User: An aspartate on a loop of my target, a DUF427 domain-containing protein from Kordiimonas, faces arginines from both chains of an antibody Fv. What does the rest of the site look like?

The target is: MPVKHNNETVNGPGYAKNPDHQVNCENVTIDIKVSAAGVLLSRAQNAILLTETGYSPQYYVPRSAINFDALKEISLSTYCPFKGQARYWAIKDDEEDTPVLWGYDDPYLEVKQLSACAAFYTDRVEFRVTE

The starting Fv is: VH: EVQLVESGGGLMRPGGSLKLSCAASGFDFSSSEMSWVRQTPEKRLEWVAYIFVLERVKYYADTEKGRFTISRDNAKNTLYLQLSSLKIEDTAMYYCVRIQGNRGARLYWGQGTSVTVSS VL: DIKMTQSPSSMYASLGERVTFTCKASQDIFFGLSWFQQRPGKSPKTLIYRASSLMDGVPSRFSGSGSGQDYSLTISSLEYEDMGVYFCLQNDMLPWTFGGGTKLELK

Predicted complex (target, then binder):
């Protein structure tokens, strides 16, 4: 019985305090391969390149290109006033539940494209980019 | 072993130009974000420039805007910094830095190359 | 820009002492803090990333802690090889900004 809302028509509230903040989502053709301990976690031929004021760029990989059978959702959740509520995944057999992937199921209007994607912690997996 | 070896530094007059190089080995250079950081004679550390795995995505410190160009050649595993319109204030040891990870990432430092600008 | 403050510029300690360095950010940096050591005439060497994580090969006598705006680096028992200058860095946001450093000298 949780109340649902759809943020895809809602601007991120963070812009009220930071009106000059910019977030840009660009579709890019790029070969991304992600693995951990010999297990393939993702192979993608495209991604969203997210750029954001004050932060280095971040790839968001299509969820359809992610091997969720090798992952487990964990109870961690965080909030970004520009993107929305994030959920997290760890490697399925990792007893410490170290997050390796995050995503926004209901992102704000400015970044609505992120709903179909997720991003990896690139220092916690083997993350390769090939042009 | 991560190795970062800078070269191309030297003694220049104000208004001159130099191109610094950083030869990288021991890691997947083409999948790594990279940066330049400099250390002044007073030992203050200053971030200079950042480059993403896609070369077209670059950021510069405000004091260097329009004078410096960061670039990379992934086929040669080499990072570059083109310094132009040099000022005395650009005198520093310039370090190539490998970034491993997202925000709060691991940083690996090169050996440094010295740039001296004096009249 | 996020201002990073390290004070004092010098610190004196004896071999075997516990030494603590402090670093204060002008705003929350969300654990995006690194510590690095620079020995005389050498390039910097990262010791700690993400406030508390040890880089590979760094002795376990080094530890990092803190959150929000206030961060610390501790050497549990000082060794002779630990002499040098210690810097903090925030790399949560661009531009990266550095503390002024604290020189560790033998007492």

Advisor: All structures and binding effects here are computed, not measured. Numbering runs sequentially along each chain, with H: and L: marking the binder's heavy and light chains; unprefixed residues are the target's.

That aspartate, Asp123, forms salt bridges with H:Arg106 and L:Arg50, while H:Asn102 hydrogen-bonds to Gln58 and Thr122. CDR-H2 covers a largely nonpolar patch around Leu49, Pro57 and Tyr59, and CDR-L3 meets Gly54 and Tyr55. H:Asp28 pairs with Arg128, and H:Arg56 with Glu26.

User: Tell me if H:Q100R compromises binding.

Advisor: No, predicted binding is intact and about level. In CDR-H3, H:Gln100 only grazes Asp123. Arginine rests against it without forming a salt bridge, and H:Asn102 loses a hydrogen bond to Thr122, so the changes may cancel. The starting design remains the parent, the best design so far, on which the next candidate is built.

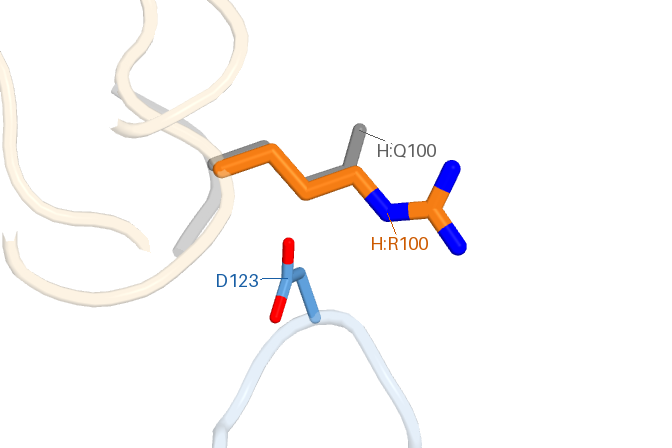
H:Q100R beside Asp123, with the old side chain gray, the new one orange and the target blue. Dashes in these pictures mark polar contacts in a single prediction; the description keeps to bonds found in a majority of the models.

User: Would H:D28T/H:G101Q be considered an affinity-maturing change?

Advisor: No, predicted affinity erodes sharply. In the parent, H:Asp28 of CDR-H1 pairs with Arg128, and H:Gly101 of CDR-H3 brushes Thr122 and Asp123. The candidate cannot be placed reliably on the target, and neither mutation can be blamed separately.

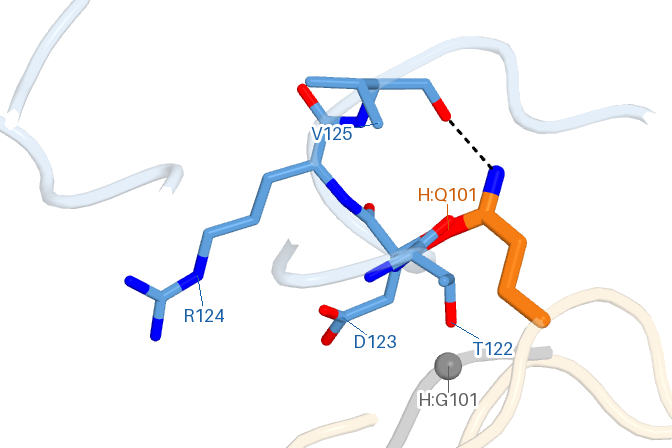
H:G101Q with target residues Thr122, Asp123, Arg124 and Val125.

User: Can you tell me whether H:G101S damages the interface?

Advisor: Yes, binding is expected to suffer badly, and no dependable bound arrangement emerges. Even a small side chain may crowd Thr122 and Asp123, or the loop may need a backbone shape that glycine adopts most easily.

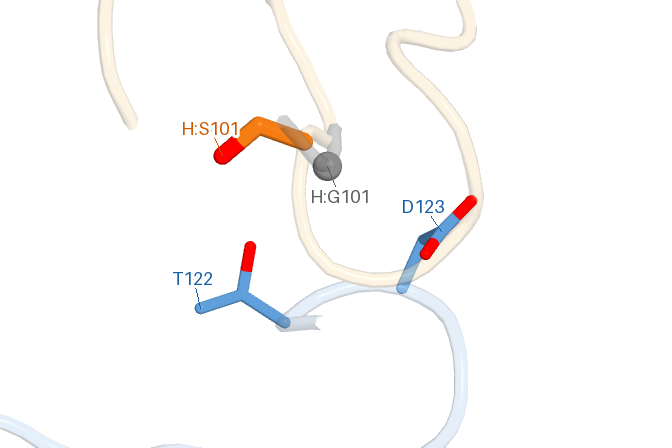
H:G101S laid onto the parent's pose, near Thr122 and Asp123.

User: Is H:F52I expected to keep, gain or lose binding?

Advisor: It is expected to lose binding. H:Phe52 in CDR-H2 lies against Leu49, Pro57 and Tyr59, whereas isoleucine misses Tyr59. H:Tyr50 trades its packing on Ser56 and Pro57 for a hydrogen bond to Ser56, and H:Arg103 leaves Tyr55. New CDR-H2 contacts with Val28 and Val129 apparently do not compensate. A flat ring probably spans this patch better than a branched chain.

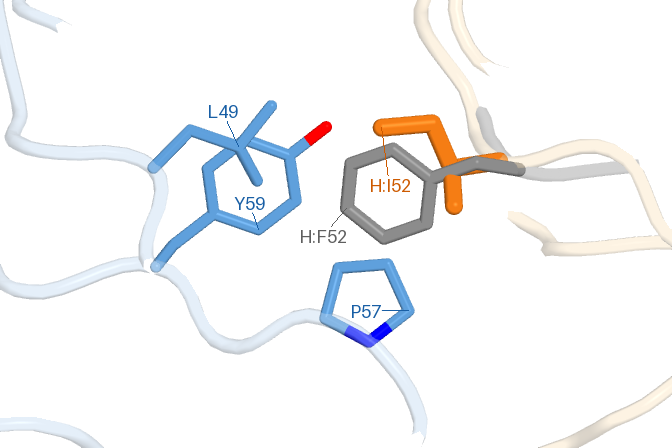
H:F52I with target residues Leu49, Pro57 and Tyr59.

User: Does H:F52R/H:L54T weaken or strengthen the association?

Advisor: It greatly weakens the predicted association, leaving no trustworthy pose. The parent's H:Leu54 touches Ile30 and Tyr59, extending the nonpolar surface of H:Phe52. Making both positions polar plausibly spoils that fit, though their separate shares are unknown.

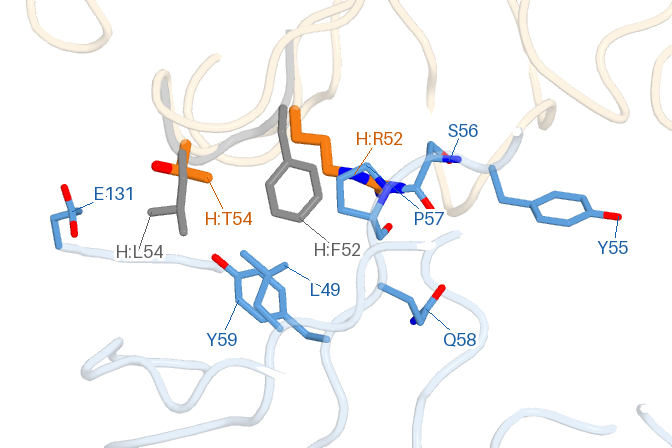
H:F52R/H:L54T laid onto the parent's pose, with target residues including Leu49, Pro57, Tyr59 and Glu131.

User: What outcome would you anticipate for H:G101K/L:Y49I?

Advisor: A steep decline in predicted binding. H:Gly101 and the framework residue L:Tyr49 both sit at the edge of Asp123. Lysine might seem a natural partner for that aspartate, but the complex is too uncertain to show contacts. Losing the glycine could be enough, judging by H:G101S, so this says little about L:Y49I.

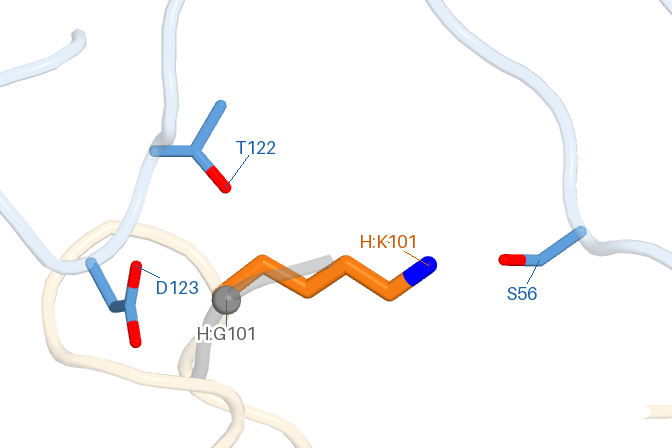
H:G101K laid onto the parent's pose, with Ser56, Thr122 and Asp123.

User: Tell me if H:F52K compromises binding.

Advisor: Yes, modelled binding is severely compromised, and the Fv finds no convincing position. Lysine removes the ring and would bring a charge to Leu49, Pro57 and Tyr59. Burying an unpaired charge is costly, which may explain why it fares worse than isoleucine.

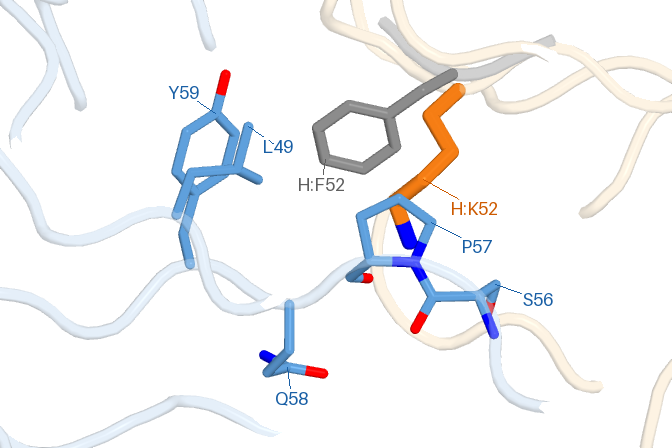
H:F52K laid onto the parent's pose, with Leu49 and Ser56 through Tyr59.

User: Would H:G101N count as affinity maturation?

Advisor: No, computed affinity falls a long way. Glycine's light touch on Thr122 and Asp123 gives way to an unresolved binding mode. Candidates with serine, asparagine, glutamine and lysine here all behave alike, suggesting that the position tolerates side chains poorly.

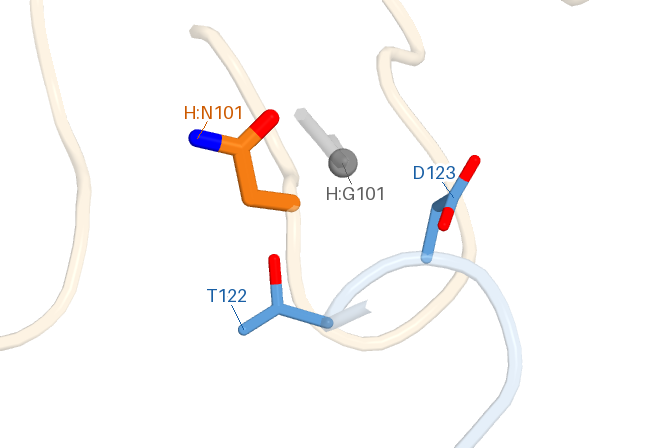
H:G101N with target residues Thr122 and Asp123.

User: Can you tell me whether L:Y49S damages the interface?

Advisor: No, it is predicted to benefit binding, and this candidate becomes the parent. L:Tyr49 only skims Asp123, and serine makes no lasting contact with the target. Its neighbour L:Arg50 in CDR-L2, however, now settles against Tyr121. The benefit may be indirect, with removal of the bulky ring giving that arginine room.

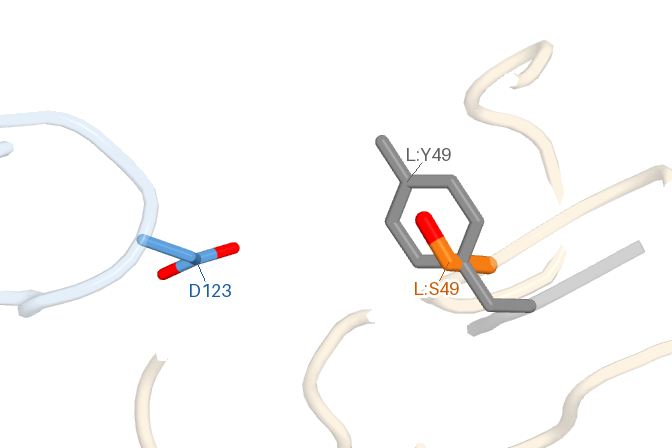
L:Y49S with target residue Asp123.

User: Should H:N102D keep, gain or lose binding?

Advisor: It is predicted to lose a great deal. H:Asn102 in CDR-H3 hydrogen-bonds to Gln58, Thr122 and the backbone of Phe120 and Thr122. Aspartate keeps only the bond to Gln58 and puts a negative charge near Asp123, while L:Arg50 loses Tyr121. The shape is similar, but an acid with no side-chain hydrogen to donate probably pays for both burial and repulsion.

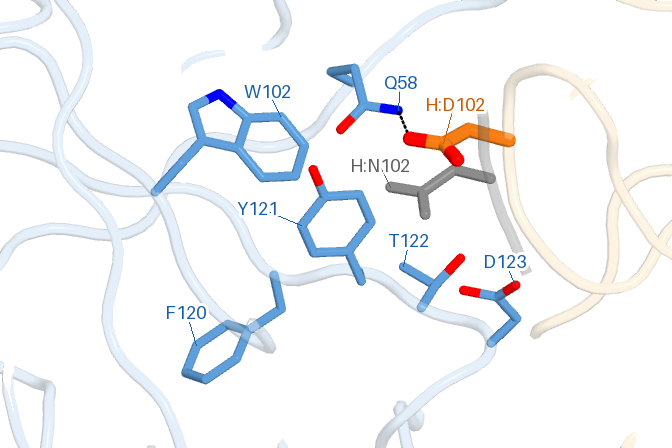
H:N102D with Gln58, Trp102 and Phe120 through Asp123 of the target.

User: Does H:S30M/L:D92H weaken or strengthen the association?

Advisor: It strengthens the modelled association, and both mutations pass into the parent. In CDR-H1, H:Ser30 hardly reaches Val129, whereas methionine lies along Thr130 and Glu131. In CDR-L3, L:Asp92 grazes Gly54 and Tyr55, whereas histidine sits against Tyr55. Elsewhere, H:Arg106 and L:Arg50 close in on Asp123, although H:Arg106 loses its hydrogen bond to that backbone, H:Leu54 leaves Glu131 and H:Asn102 leaves Tyr121. Either larger side chain could be responsible; this candidate cannot separate them.

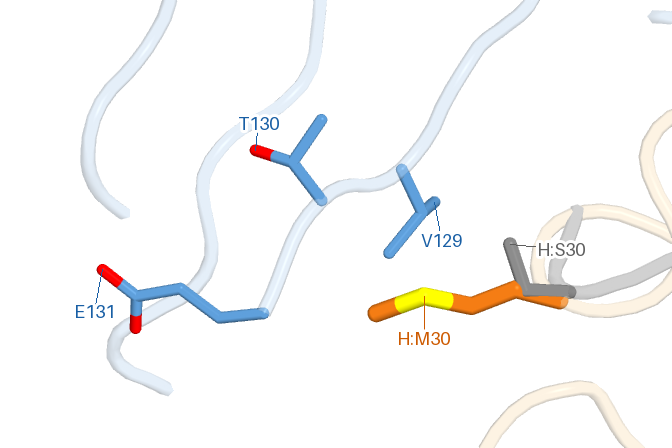
H:S30M with target residues Val129, Thr130 and Glu131.

User: What would you anticipate from L:L94F?

Advisor: Essentially no change in predicted binding, so the parent stays. This CDR-L3 position holds Gly54 through a hydrogen bond between backbones, which survives the mutation. The ring adds contact with Tyr55 and Ser56, and H:Asn102 regains Tyr121, but H:Tyr59 comes off Pro57, perhaps offsetting those gains.

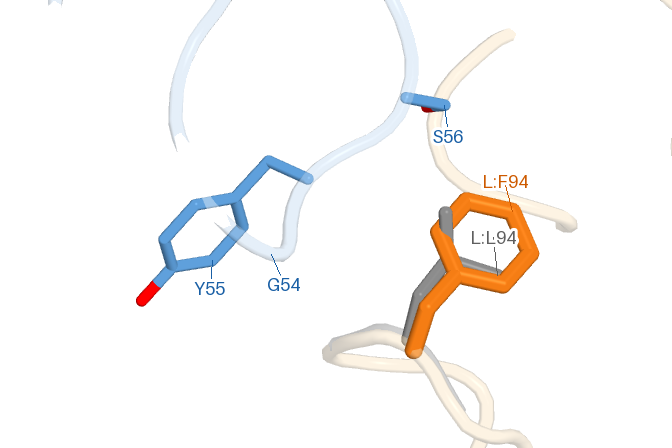
L:L94F with target residues Gly54, Tyr55 and Ser56.

User: Tell me if H:R103Q compromises binding.

Advisor: Yes, predicted binding is compromised. In this parent, H:Arg103 of CDR-H3 only brushes Gln58. Glutamine leans on Tyr121, as H:Asn102 now does, but packing is lost between H:Ser31 and Arg128, H:Tyr50 and Ser56, and H:Arg106 and Asp123. The local contacts do not explain the decline; a small shift across the interface might.

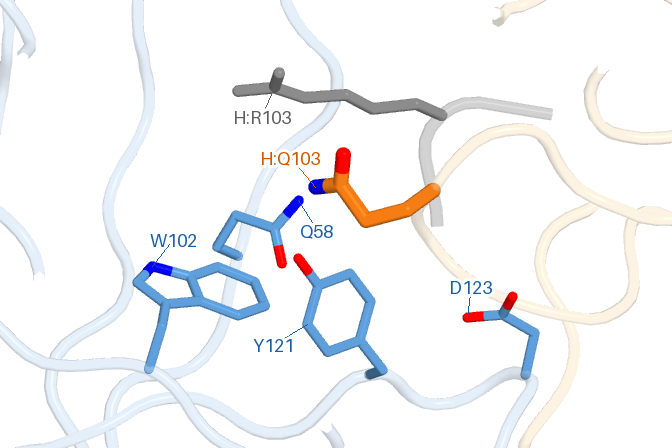
H:R103Q with Gln58, Trp102, Tyr121 and Asp123, the parent laid onto the candidate's pose.

User: Would H:D28T alone be an affinity-maturing change?

Advisor: No, it erodes predicted affinity. Neutral threonine scarcely reaches Arg128, and the lost salt bridge is the likeliest cause. Packing on Asp123 also loosens, while CDR-H2 picks up Val129 and Glu131. The decline is milder than with H:D28T/H:G101Q, although the parents differ.

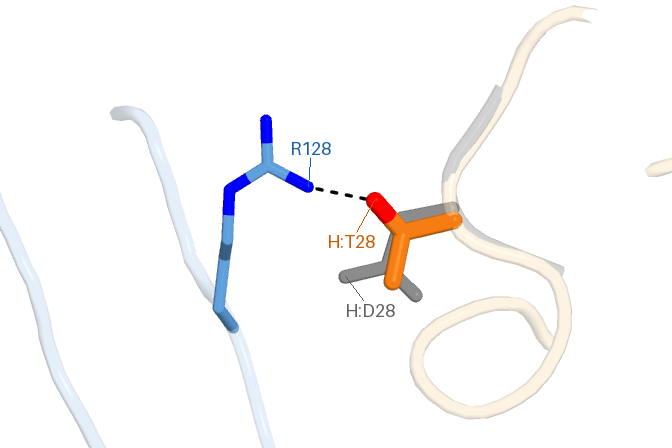
H:D28T with target residue Arg128.

User: Can you tell me whether H:V53T damages the interface?

Advisor: No, binding is expected to benefit, and this candidate becomes the parent. H:Val53 in CDR-H2 rests on Tyr59, and threonine, nearly the same shape, hydrogen-bonds to it. H:Arg103 also gains a salt bridge with Glu52, while H:Arg106 and L:Arg50 pack less closely on Asp123. A hydroxyl probably suits this spot because it adds a polar partner without adding bulk.

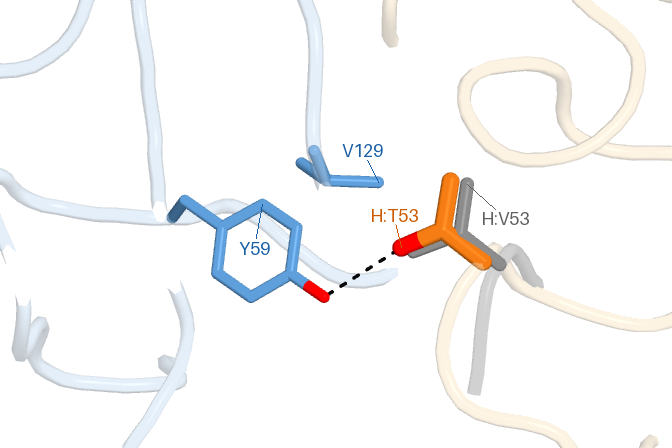
H:V53T with target residues Tyr59 and Val129.

User: Is H:N102F expected to keep, gain or lose binding?

Advisor: It is expected to keep about the same binding, and the parent is retained. The asparagine's side-chain hydrogen bonds disappear, but the ring fits against Gln58, Trp102 and Tyr121 while its backbone bonds to Thr122 and Asp123. H:Arg103 loses both its pairing with Glu52 and its unfavorable closeness to Lys83. Packing can apparently replace the hydrogen bonds, which points to charge as the main problem with H:N102D.

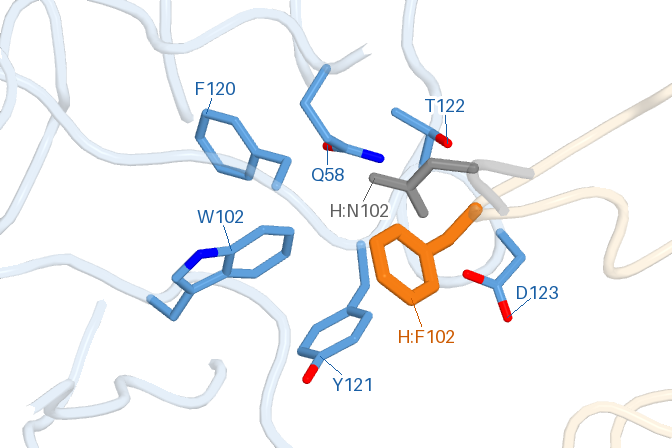
H:N102F with Gln58, Trp102 and Phe120 through Asp123 of the target.

User: Does the reversion H:M30S weaken or strengthen the association?

Advisor: Neither, according to the prediction, so the parent keeps methionine. H:Met30 now lies against Val129 and Thr130; serine just grazes Val129, while H:Leu54 regains Glu131. Methionine therefore seems dispensable here. That suggests L:D92H supplies the earlier joint gain, although no candidate tests it alone on that earlier parent.

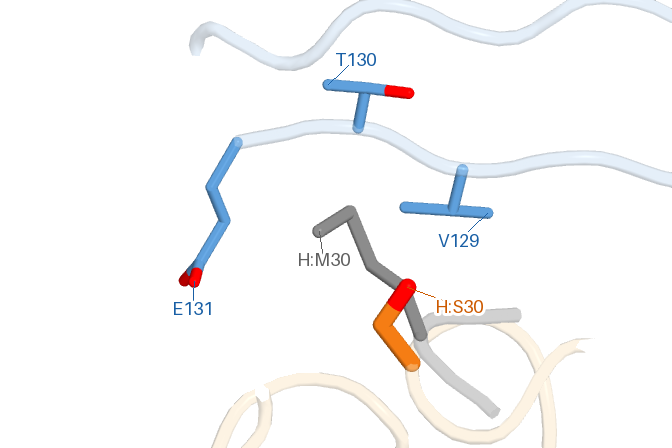
H:M30S with target residues Val129, Thr130 and Glu131.

User: Which design is best overall?

Advisor: The one carrying H:S30M/H:V53T/L:Y49S/L:D92H. Its predicted binding is far better than the starting design's, and its interface is modelled with confidence, though whether it really binds is unknown.

Its sequence is: VH: EVQLVESGGGLMRPGGSLKLSCAASGFDFMSSEMSWVRQTPEKRLEWVAYIFTLERVKYYADTEKGRFTISRDNAKNTLYLQLSSLKIEDTAMYYCVRIQGNRGARLYWGQGTSVTVSS VL: DIKMTQSPSSMYASLGERVTFTCKASQDIFFGLSWFQQRPGKSPKTLISRASSLMDGVPSRFSGSGSGQDYSLTISSLEYEDMGVYFCLQNHMLPWTFGGGTKLELK

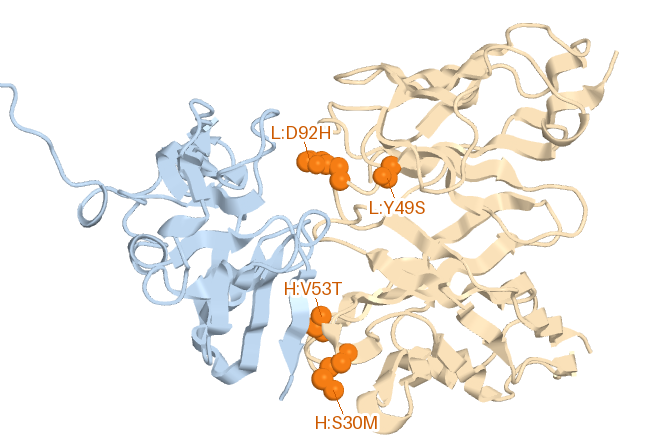
The whole final complex, with the target pale blue, the binder pale orange and the side chains that differ from the start as orange spheres.

User: What does this target want from a binder?

Advisor: The predictions favor an aromatic ring at H:52 across Leu49, Pro57 and Tyr59, with a small hydrogen-bonding residue, threonine, at H:53. Against Thr122 and Asp123 they favor glycine at H:101, followed by an uncharged residue at H:102, either asparagine for hydrogen bonds or phenylalanine for packing.

Around that core, they prefer aspartate at H:28 opposite Arg128 and arginine at H:103, which can reach Glu52. The salt bridges from H:Arg56 to Glu26 and L:Arg50 to Asp123 persist, though no mutation tests them. In the light chain, they favor a small serine at L:49 and probably histidine at L:92 against Tyr55. The individual swaps at H:30, H:100 and L:94 make little difference, so extra contact alone does not promise a gain.

The changes to avoid, by these predictions, are adding a side chain at H:101, replacing the ring at H:52 (especially with a positive charge), placing an acid at H:102 beside Asp123, and removing the charges at H:28 or H:103.